Fitting a nanobody to a bacterial PilZ domain protein

This site on a bacterial PilZ domain-containing protein mixes hydrophobic side chains with charged groups and exposed backbone, spread over loops, strands and helices. A binder has to cover the nonpolar surface while finding partners for the polar groups it takes away from water. All structures and binding outcomes here are computational predictions, not measurements.

Target sequence: MSNDNRRFTRIRFGVQAELTVNGEVYHVDQIINLSIGGCLLSLNEEFKTGSQCQVKIMMDPTNSELNIVIEGEIVRCEQRTVAVKFTAIDPDSLFHLRRVVLYNAPDTKLVEDEIQRHPGLV

Starting nanobody: DVQLQESGGGLVQAGGSLRLSCAASGSTSIILIMGWWRQAPGKEREFVARIFMGVNIALADSVKGRFTISIDSAENTLALQMNRLKPEDTAVYYCFALSPGDYWGQGTQVTVSS

Predicted complex (target, then binder):
Amino acid sequence: MSNDNRRFTRIRFGVQAELTVNGEVYHVDQIINLSIGGCLLSLNEEFKTGSQCQVKIMMDPTNSELNIVIEGEIVRCEQRTVAVKFTAIDPDSLFHLRRVVLYNAPDTKLVEDEIQRHPGLV
Amino acid sequence: DVQLQESGGGLVQAGGSLRLSCAASGSTSIILIMGWWRQAPGKEREFVARIFMGVNIALADSVKGRFTISIDSAENTLALQMNRLKPEDTAVYYCFALSPGDYWGQGTQVTVSS
Repeated sequence: MSNDNRRFTRIRFGVQAELTVNGEVYHVDQIINLSIGGCLLSLNEEFKTGSQCQVKIMMDPTNSELNIVIEGEIVRCEQRTVAVKFTAIDPDSLFHLRRVVLYNAPDTKLVEDEIQRHPGLV
Repeated sequence: DVQLQESGGGLVQAGGSLRLSCAASGSTSIILIMGWWRQAPGKEREFVARIFMGVNIALADSVKGRFTISIDSAENTLALQMNRLKPEDTAVYYCFALSPGDYWGQGTQVTVSS
């Protein structure tokens, strides 16, 4: 047996995302929708509208420098869904977020119009 | 790093079906988006179908109702079932993964004859 067979490579599909509100960290079941301006999260919690929060998408569980970290405000909680409006994002996280949004959209014209003020996107 | 290997392309008559497969291997990185893009001669690469975070599916309007995308997590494979193929579906089909870099397969040719 080769070392490759004993150290089989794993590819993980799915979400590793967290929502932090008032210092408490919540595991997000799904990101239902993601845009440059906000997201819809599937999680079974209630939060006060207007609460400041942080959304973290973990792109590599072994390297925290590859996280997308976004500051936001909770604008709606209902039916196991939390809506977050993004309020601040650092440049490295924004670079990754733009790429995720670009490849997530079936209509590239809408994505291009949304981000045309940021030339050089992938 | 993620390595992608496509298979299942070929020549088929209009109205026929093909199933493309993409085997994924590599590091333990999470794949956020996995999907299929295609490029016809003289045209730019265009979106066909993708799965976001393993569950959220989108298809291009031109293939809705004809193409189905799926993941087999146990086999680390992405599949594209293409039914009722048309000559305009003729293209090189590329498997794509975002994790966190952009990873493309080498492509598999699909040719649909009249």

Numbering is sequential along each chain, not by an antibody scheme. Each candidate is made from and compared with the running best, initially the starting nanobody.

Candidate 1. Mutating Phe96 to Tyr in the binder's CDR3 is predicted to be strongly deleterious. Phe96 rests against target Tyr103, whereas the mutant has no reliably modelled binding position. Tyrosine adds only a hydroxyl, so there may be no room or hydrogen-bond partner for that group.

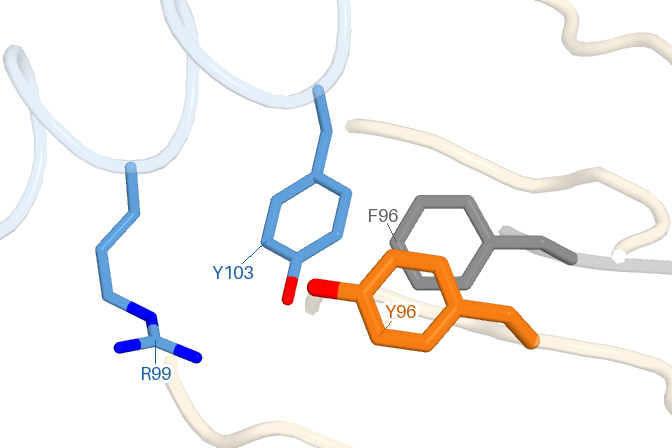
Phe96 to Tyr near target Arg99 and Tyr103, with the old side chain gray, the new one orange and target residues blue. The close-ups each come from a single predicted structure, whose polar contacts are dashed; only those that persist from model to model count as bonds in the text.

Candidate 2. With Ile30 to Leu and Ile33 to Phe in CDR1, plus Leu98 to Tyr in CDR3, predicted affinity decreases sharply. Binder Ile30 originally meets target Met59 and Pro61, while Ile33 and Leu98 together cover target Arg99, Val100, Tyr103 and Asn104. No convincing complex emerges. The new rings may crowd that helical surface, but no single mutation can be blamed.

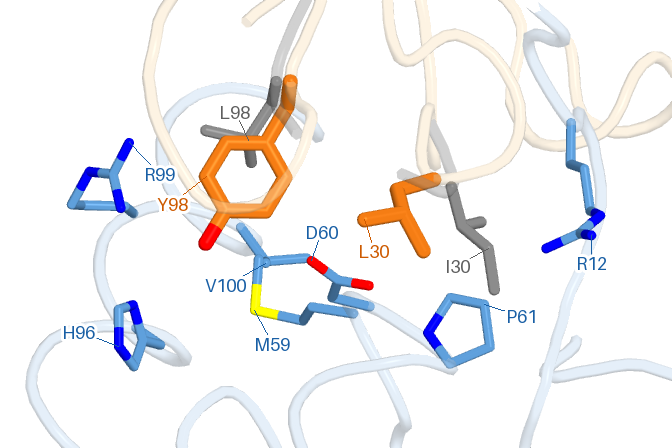
Ile30 to Leu and Leu98 to Tyr, overlaid on the earlier pose near target Met59, Pro61, Arg99 and Val100.

Candidate 3. Asp102 to Ser, in CDR3, is predicted to be damaging. The aspartate forms a salt bridge with target Arg99 and a hydrogen bond to target Tyr103. Serine is shorter and uncharged, so it probably cannot serve both partners, and the mutant's placement is uncertain.

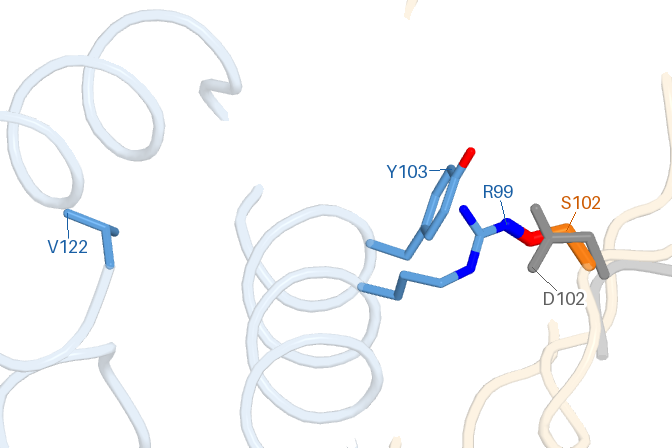
Asp102 to Ser beside target Arg99, Tyr103 and Val122.

Candidate 4. The CDR1 mutation Thr28 to Ile is predicted to be neutral. Threonine only grazes target Arg10, while isoleucine lies against target Ile11. This hydrophobic contact apparently adds little at the rim of the interface, and the running best keeps Thr28.

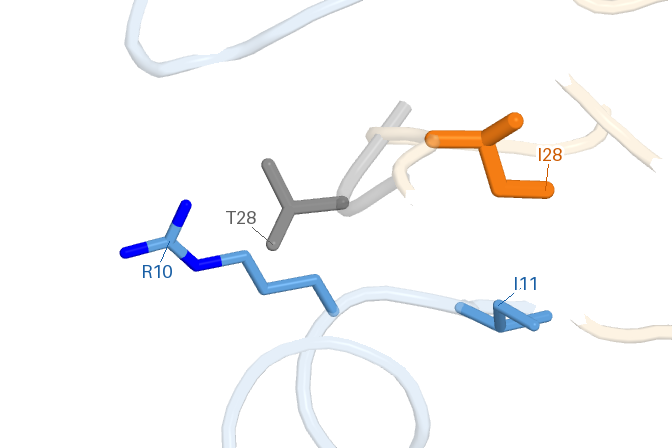
Thr28 to Ile near target Arg10 and Ile11, with the old binder overlaid on the new pose.

Candidate 5. Combining Ile30 to Met and Ile33 to Trp in CDR1 with Leu59 to Trp in CDR2 is predicted to be severely damaging. Binder Ile30 originally touches target Met59 and Pro61, whereas binder Leu59 makes no consistent contact. Ile33 fits against target Val100, Tyr103 and Asn104, where tryptophan could be too large. With three mutations and no dependable model of the complex, that remains a guess.

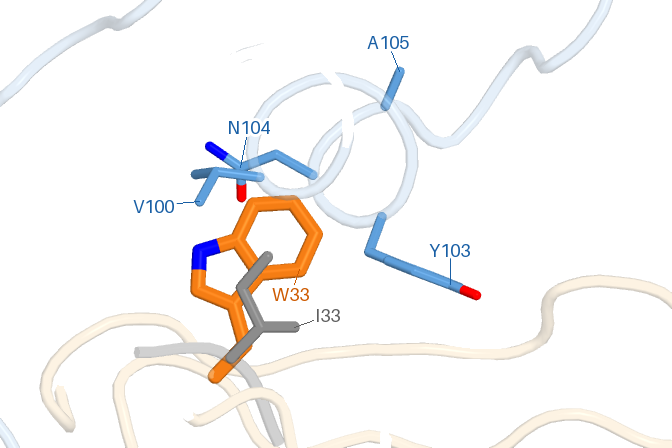
Ile33 to Trp, overlaid on the earlier pose near target Val100, Tyr103 and Asn104.

Candidate 6. Predicted affinity decreases greatly with Phe52 to His in CDR2, together with Pro100 to Phe and Gly101 to Gln in CDR3. Binder Phe52 covers target Ile31, Val100 and Asn104. Pro100 meets target Met59 and Leu66 and hydrogen-bonds through its backbone to target Arg99, which Gly101 just brushes. The mutant cannot be placed reliably; a more polar ring, a reshaped CDR3 or both could be responsible.

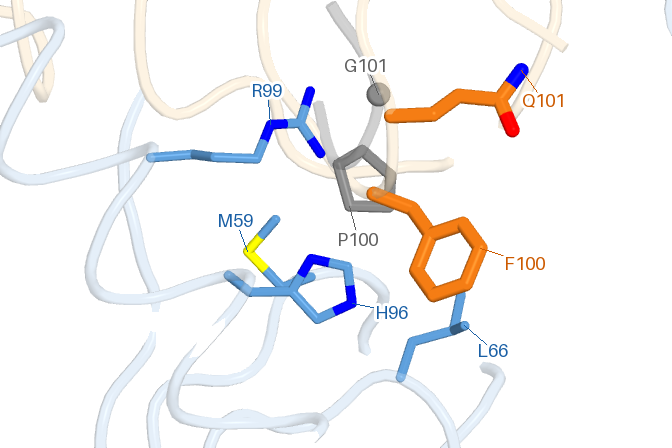
Pro100 to Phe and Gly101 to Gln near target Met59, Leu66, His96 and Arg99.

Candidate 7. Leu32 to Phe in CDR1, with Phe96 to Leu and Leu98 to Asp in CDR3, is predicted to be highly deleterious. The original residues contact target Met59, Tyr103 and the Arg99 and Val100 pair, respectively, and the mutant finds no clear binding mode. Aspartate might seem a good partner for arginine, but burying its charge beside valine could be costly. Its effect is not isolated here.

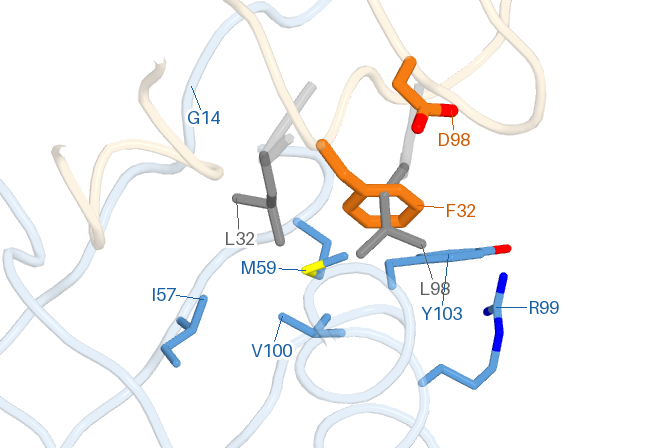
Leu32 to Phe and Leu98 to Asp near target Met59, Arg99, Val100 and Tyr103.

Candidate 8. On its own, Leu98 to Pro brings a large decrease in predicted affinity. Leucine reaches from CDR3 to target Arg99 and Val100. Proline has less reach, restricts the backbone and lacks an amide hydrogen, any of which might explain why the complex becomes poorly defined.

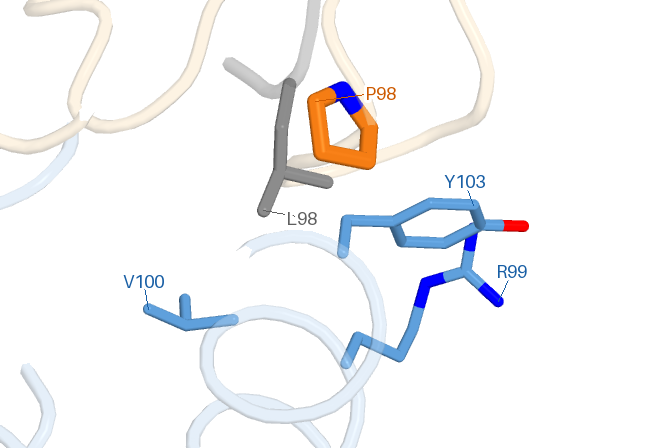
Leu98 to Pro beside target Arg99, Val100 and Tyr103.

Candidate 9. In CDR2, Arg50 to Lys is predicted to be very damaging. Arginine hydrogen-bonds to both the backbone and side chain of target Asn104, while lysine yields no trustworthy arrangement. Since the positive charge is preserved, the result suggests a need for arginine's reach and its flat array of hydrogen-bond donors.

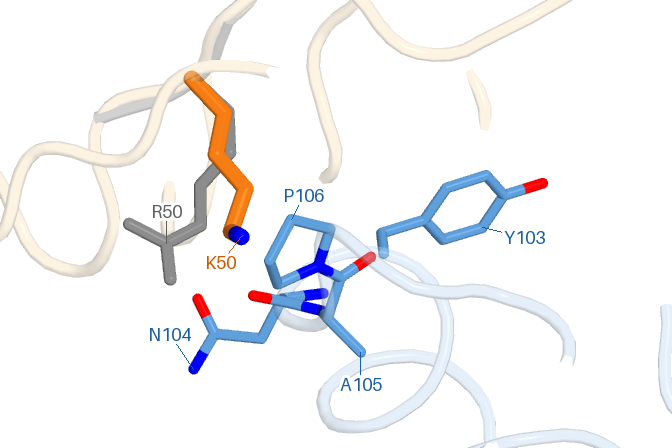
Arg50 to Lys, overlaid on the earlier pose near target Tyr103, Asn104 and Pro106.

Candidate 10. Changing Phe52 to Pro in CDR2 makes predicted affinity decrease steeply. The phenyl ring bridges the target's strand residue Ile31 and its helical Val100 and Asn104. Proline probably cannot span that space and may distort the loop; no settled binding position is found.

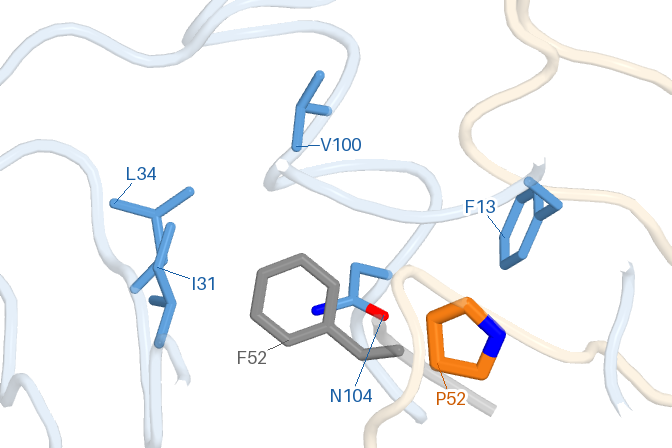
Phe52 to Pro among target Phe13, Ile31, Leu34, Val100 and Asn104.

Candidate 11. Mutating the binder's Ile31 to Tyr, in CDR1, is predicted to be strongly beneficial. Like isoleucine, tyrosine sits against target Ile11 and Phe13 and shares a backbone hydrogen bond with target Arg12. The new contacts arise elsewhere: the backbone of binder Ala24 hydrogen-bonds to target Thr9, and binder Ile30 meets target Phe13 and Gly14. The larger ring may seat CDR1 better along this target loop. Tyr31 enters the running best.

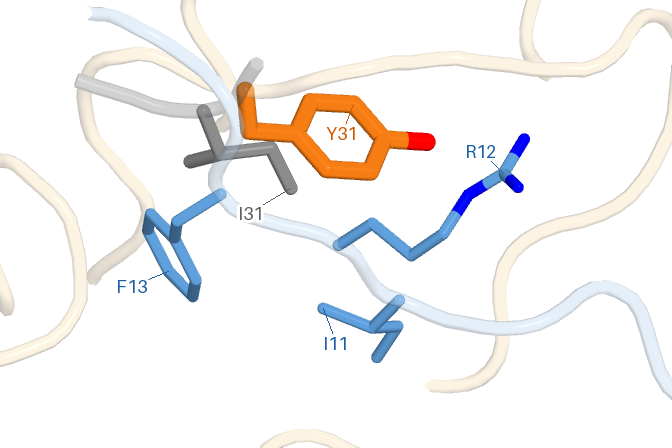
Binder Ile31 to Tyr beside target Ile11, Arg12 and Phe13.

Candidate 12. Three CDR3 mutations, Phe96 to Gly, Leu98 to Ser and Asp102 to Gln, are together predicted to be strongly deleterious. The original side chains surround target Arg99, Val100 and Tyr103. Removing two hydrophobic groups and the salt-bridging charge plausibly dismantles this patch, and the modelled complex is unreliable even with Tyr31 present.

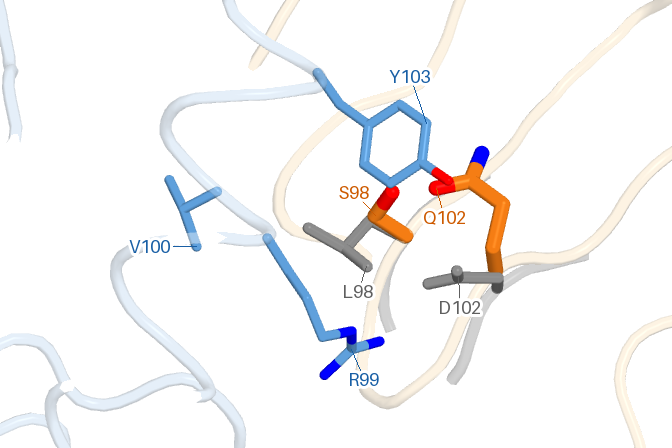
Asp102 to Gln and Leu98 to Ser, overlaid on the earlier pose near target Arg99, Val100 and Tyr103.

Candidate 13. Predicted affinity decreases with Tyr31 to Val. Valine retains target Ile11 but loses target Phe13 and the backbone bond to Arg12. Binder Ala24 also loses its bond to target Thr9, and binder Ile30 and Ile51 leave Phe13. Gains between binder Ile30 and target Met59, and between binder Asn76 and target Ile11, apparently do not compensate. Valine may be too small to hold this arrangement, and Tyr31 stays.

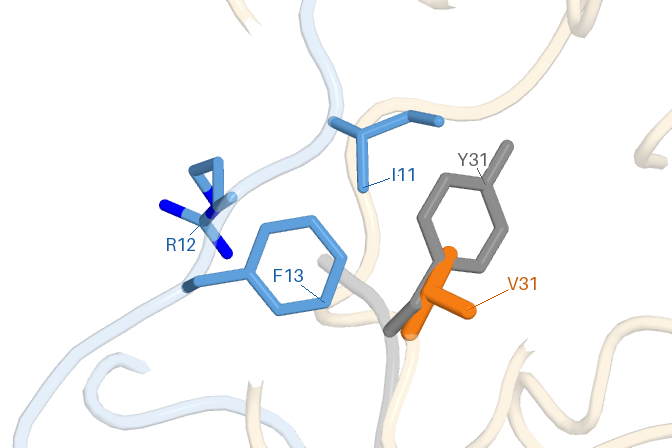
Tyr31 to Val beside target Ile11, Arg12 and Phe13.

Candidate 14. Leu32 to Val, in CDR1, is predicted to be advantageous. In the running best, leucine touches target Val15 and Val100; valine keeps both and adds target Met59. That a smaller residue gains a partner suggests its compact, branched shape fits this hydrophobic cluster more snugly. Val32 is carried forward with Tyr31.

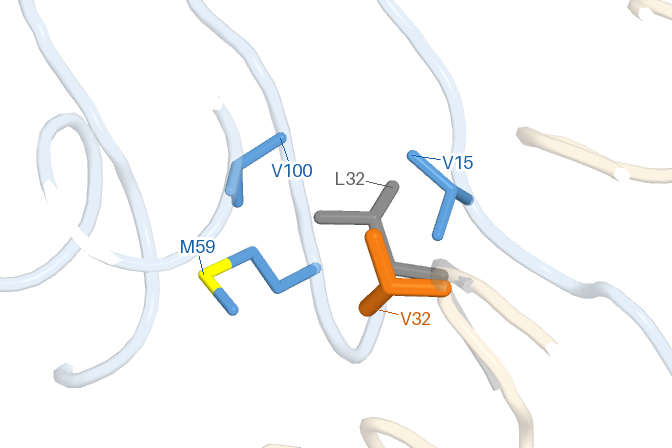
Leu32 to Val among target Val15, Met59 and Val100.

Candidate 15. With Thr28 to Ser and Ile30 to Tyr in CDR1, plus Met53 to Gly in CDR2, predicted affinity increases. Where Ile30 touches only target Gly14, the broader Tyr30 also reaches target Arg12 and Pro61. Ser28 stays peripheral, skimming target Thr9. Gly53 gives up methionine's packing against target Val15 and Ile31, while binder Phe52 picks up Val15 and binder Pro100 loses target Met59. The added ring or the freed space could each help, but their effects cannot be separated. All three mutations join the running best.

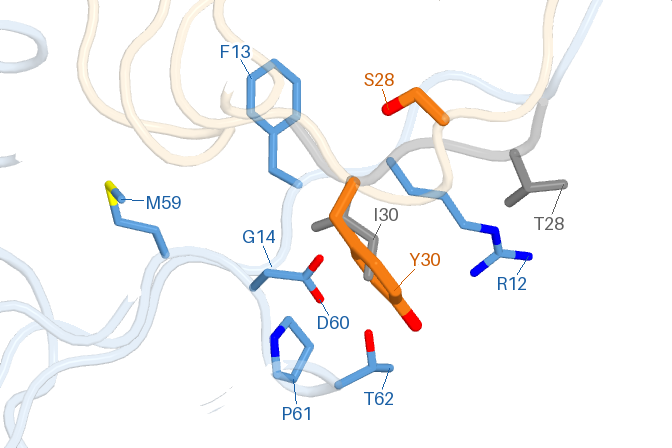
Ile30 to Tyr and Thr28 to Ser near target Arg12, Gly14, Met59 and Pro61.

Candidate 16. Phe52 to Gly is predicted to be severely deleterious. This CDR2 ring now contacts target Val15, Ile31, Val100 and Asn104, and without it the binder has no well-defined placement. Glycine probably leaves a hydrophobic gap, consistent with the earlier proline result.

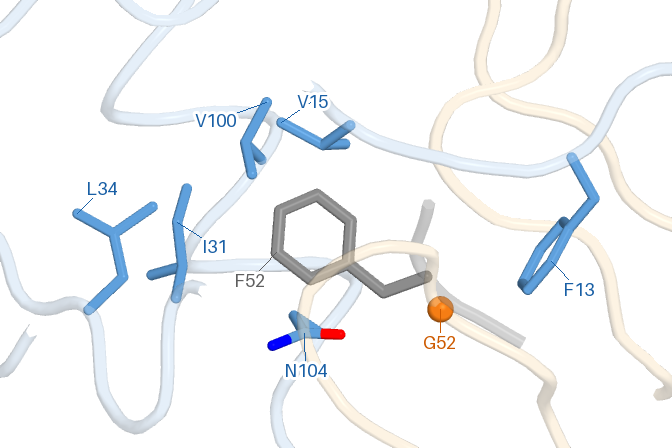
Phe52 to Gly among target Val15, Ile31, Val100 and Asn104.

Candidate 17. Mutating Arg50 to Leu causes a large decrease in predicted affinity. In the running best, arginine supplements its hydrogen bonds to target Asn104 with a salt bridge to target Asp107. Leucine's side chain can supply neither, and no credible complex results. Taken with the lysine result, this points to a specific need for the guanidinium group.

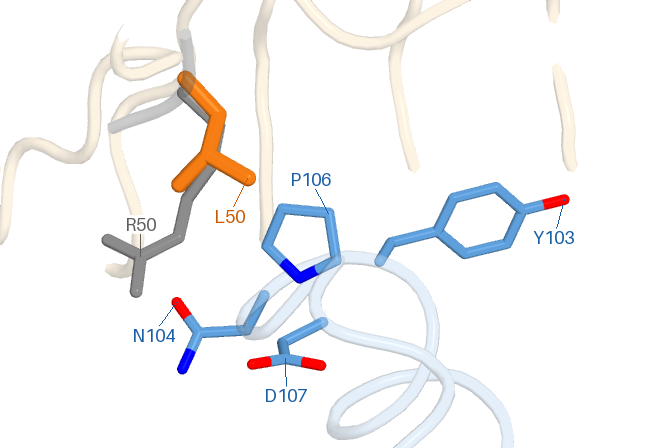
Arg50 to Leu near target Asn104, Pro106 and Asp107.

The best design overall is candidate 15, which differs from the start by Ser28, Tyr30, Tyr31, Val32 and Gly53. Its predicted binding is far better than the starting nanobody's, and its interface is modelled with confidence.

Final sequence: DVQLQESGGGLVQAGGSLRLSCAASGSSSYYVIMGWWRQAPGKEREFVARIFGGVNIALADSVKGRFTISIDSAENTLALQMNRLKPEDTAVYYCFALSPGDYWGQGTQVTVSS

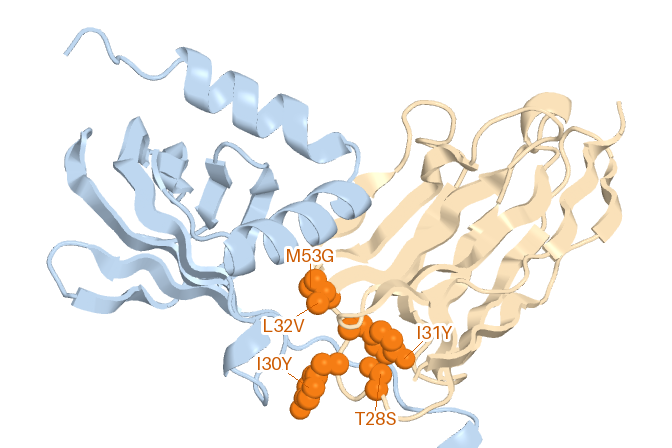
The whole final complex, with the target pale blue, the binder pale orange and side chains that differ from the start as orange spheres.

Along the target loop from Thr9 to Val15, the predictions favor aromatic packing supported by backbone hydrogen bonds. Binder position 31 gives the clearest evidence, preferring tyrosine to isoleucine or valine against target Ile11 and Phe13. At binder position 32, compact valine is favored over leucine. Ser28, Tyr30 and Gly53 are supported only as a set.

Around the target's helical surface, the predictions favor keeping the original chemistry. The binder needs the ring of Phe52 between target Ile31 and Val100, Phe96 against target Tyr103, and Leu98 over target Arg99 and Val100. Its polar anchors are Arg50, for target Asn104 and Asp107, and Asp102, for target Arg99 and Tyr103. Binder Ile33 and Pro100 also seem worth keeping, although they are mutated only in combinations.

The changes to avoid are those that strip away these hydrophobic side chains or remove the anchoring charges. Even close chemical relatives, lysine at binder position 50 and tyrosine at 96, are predicted to be very damaging.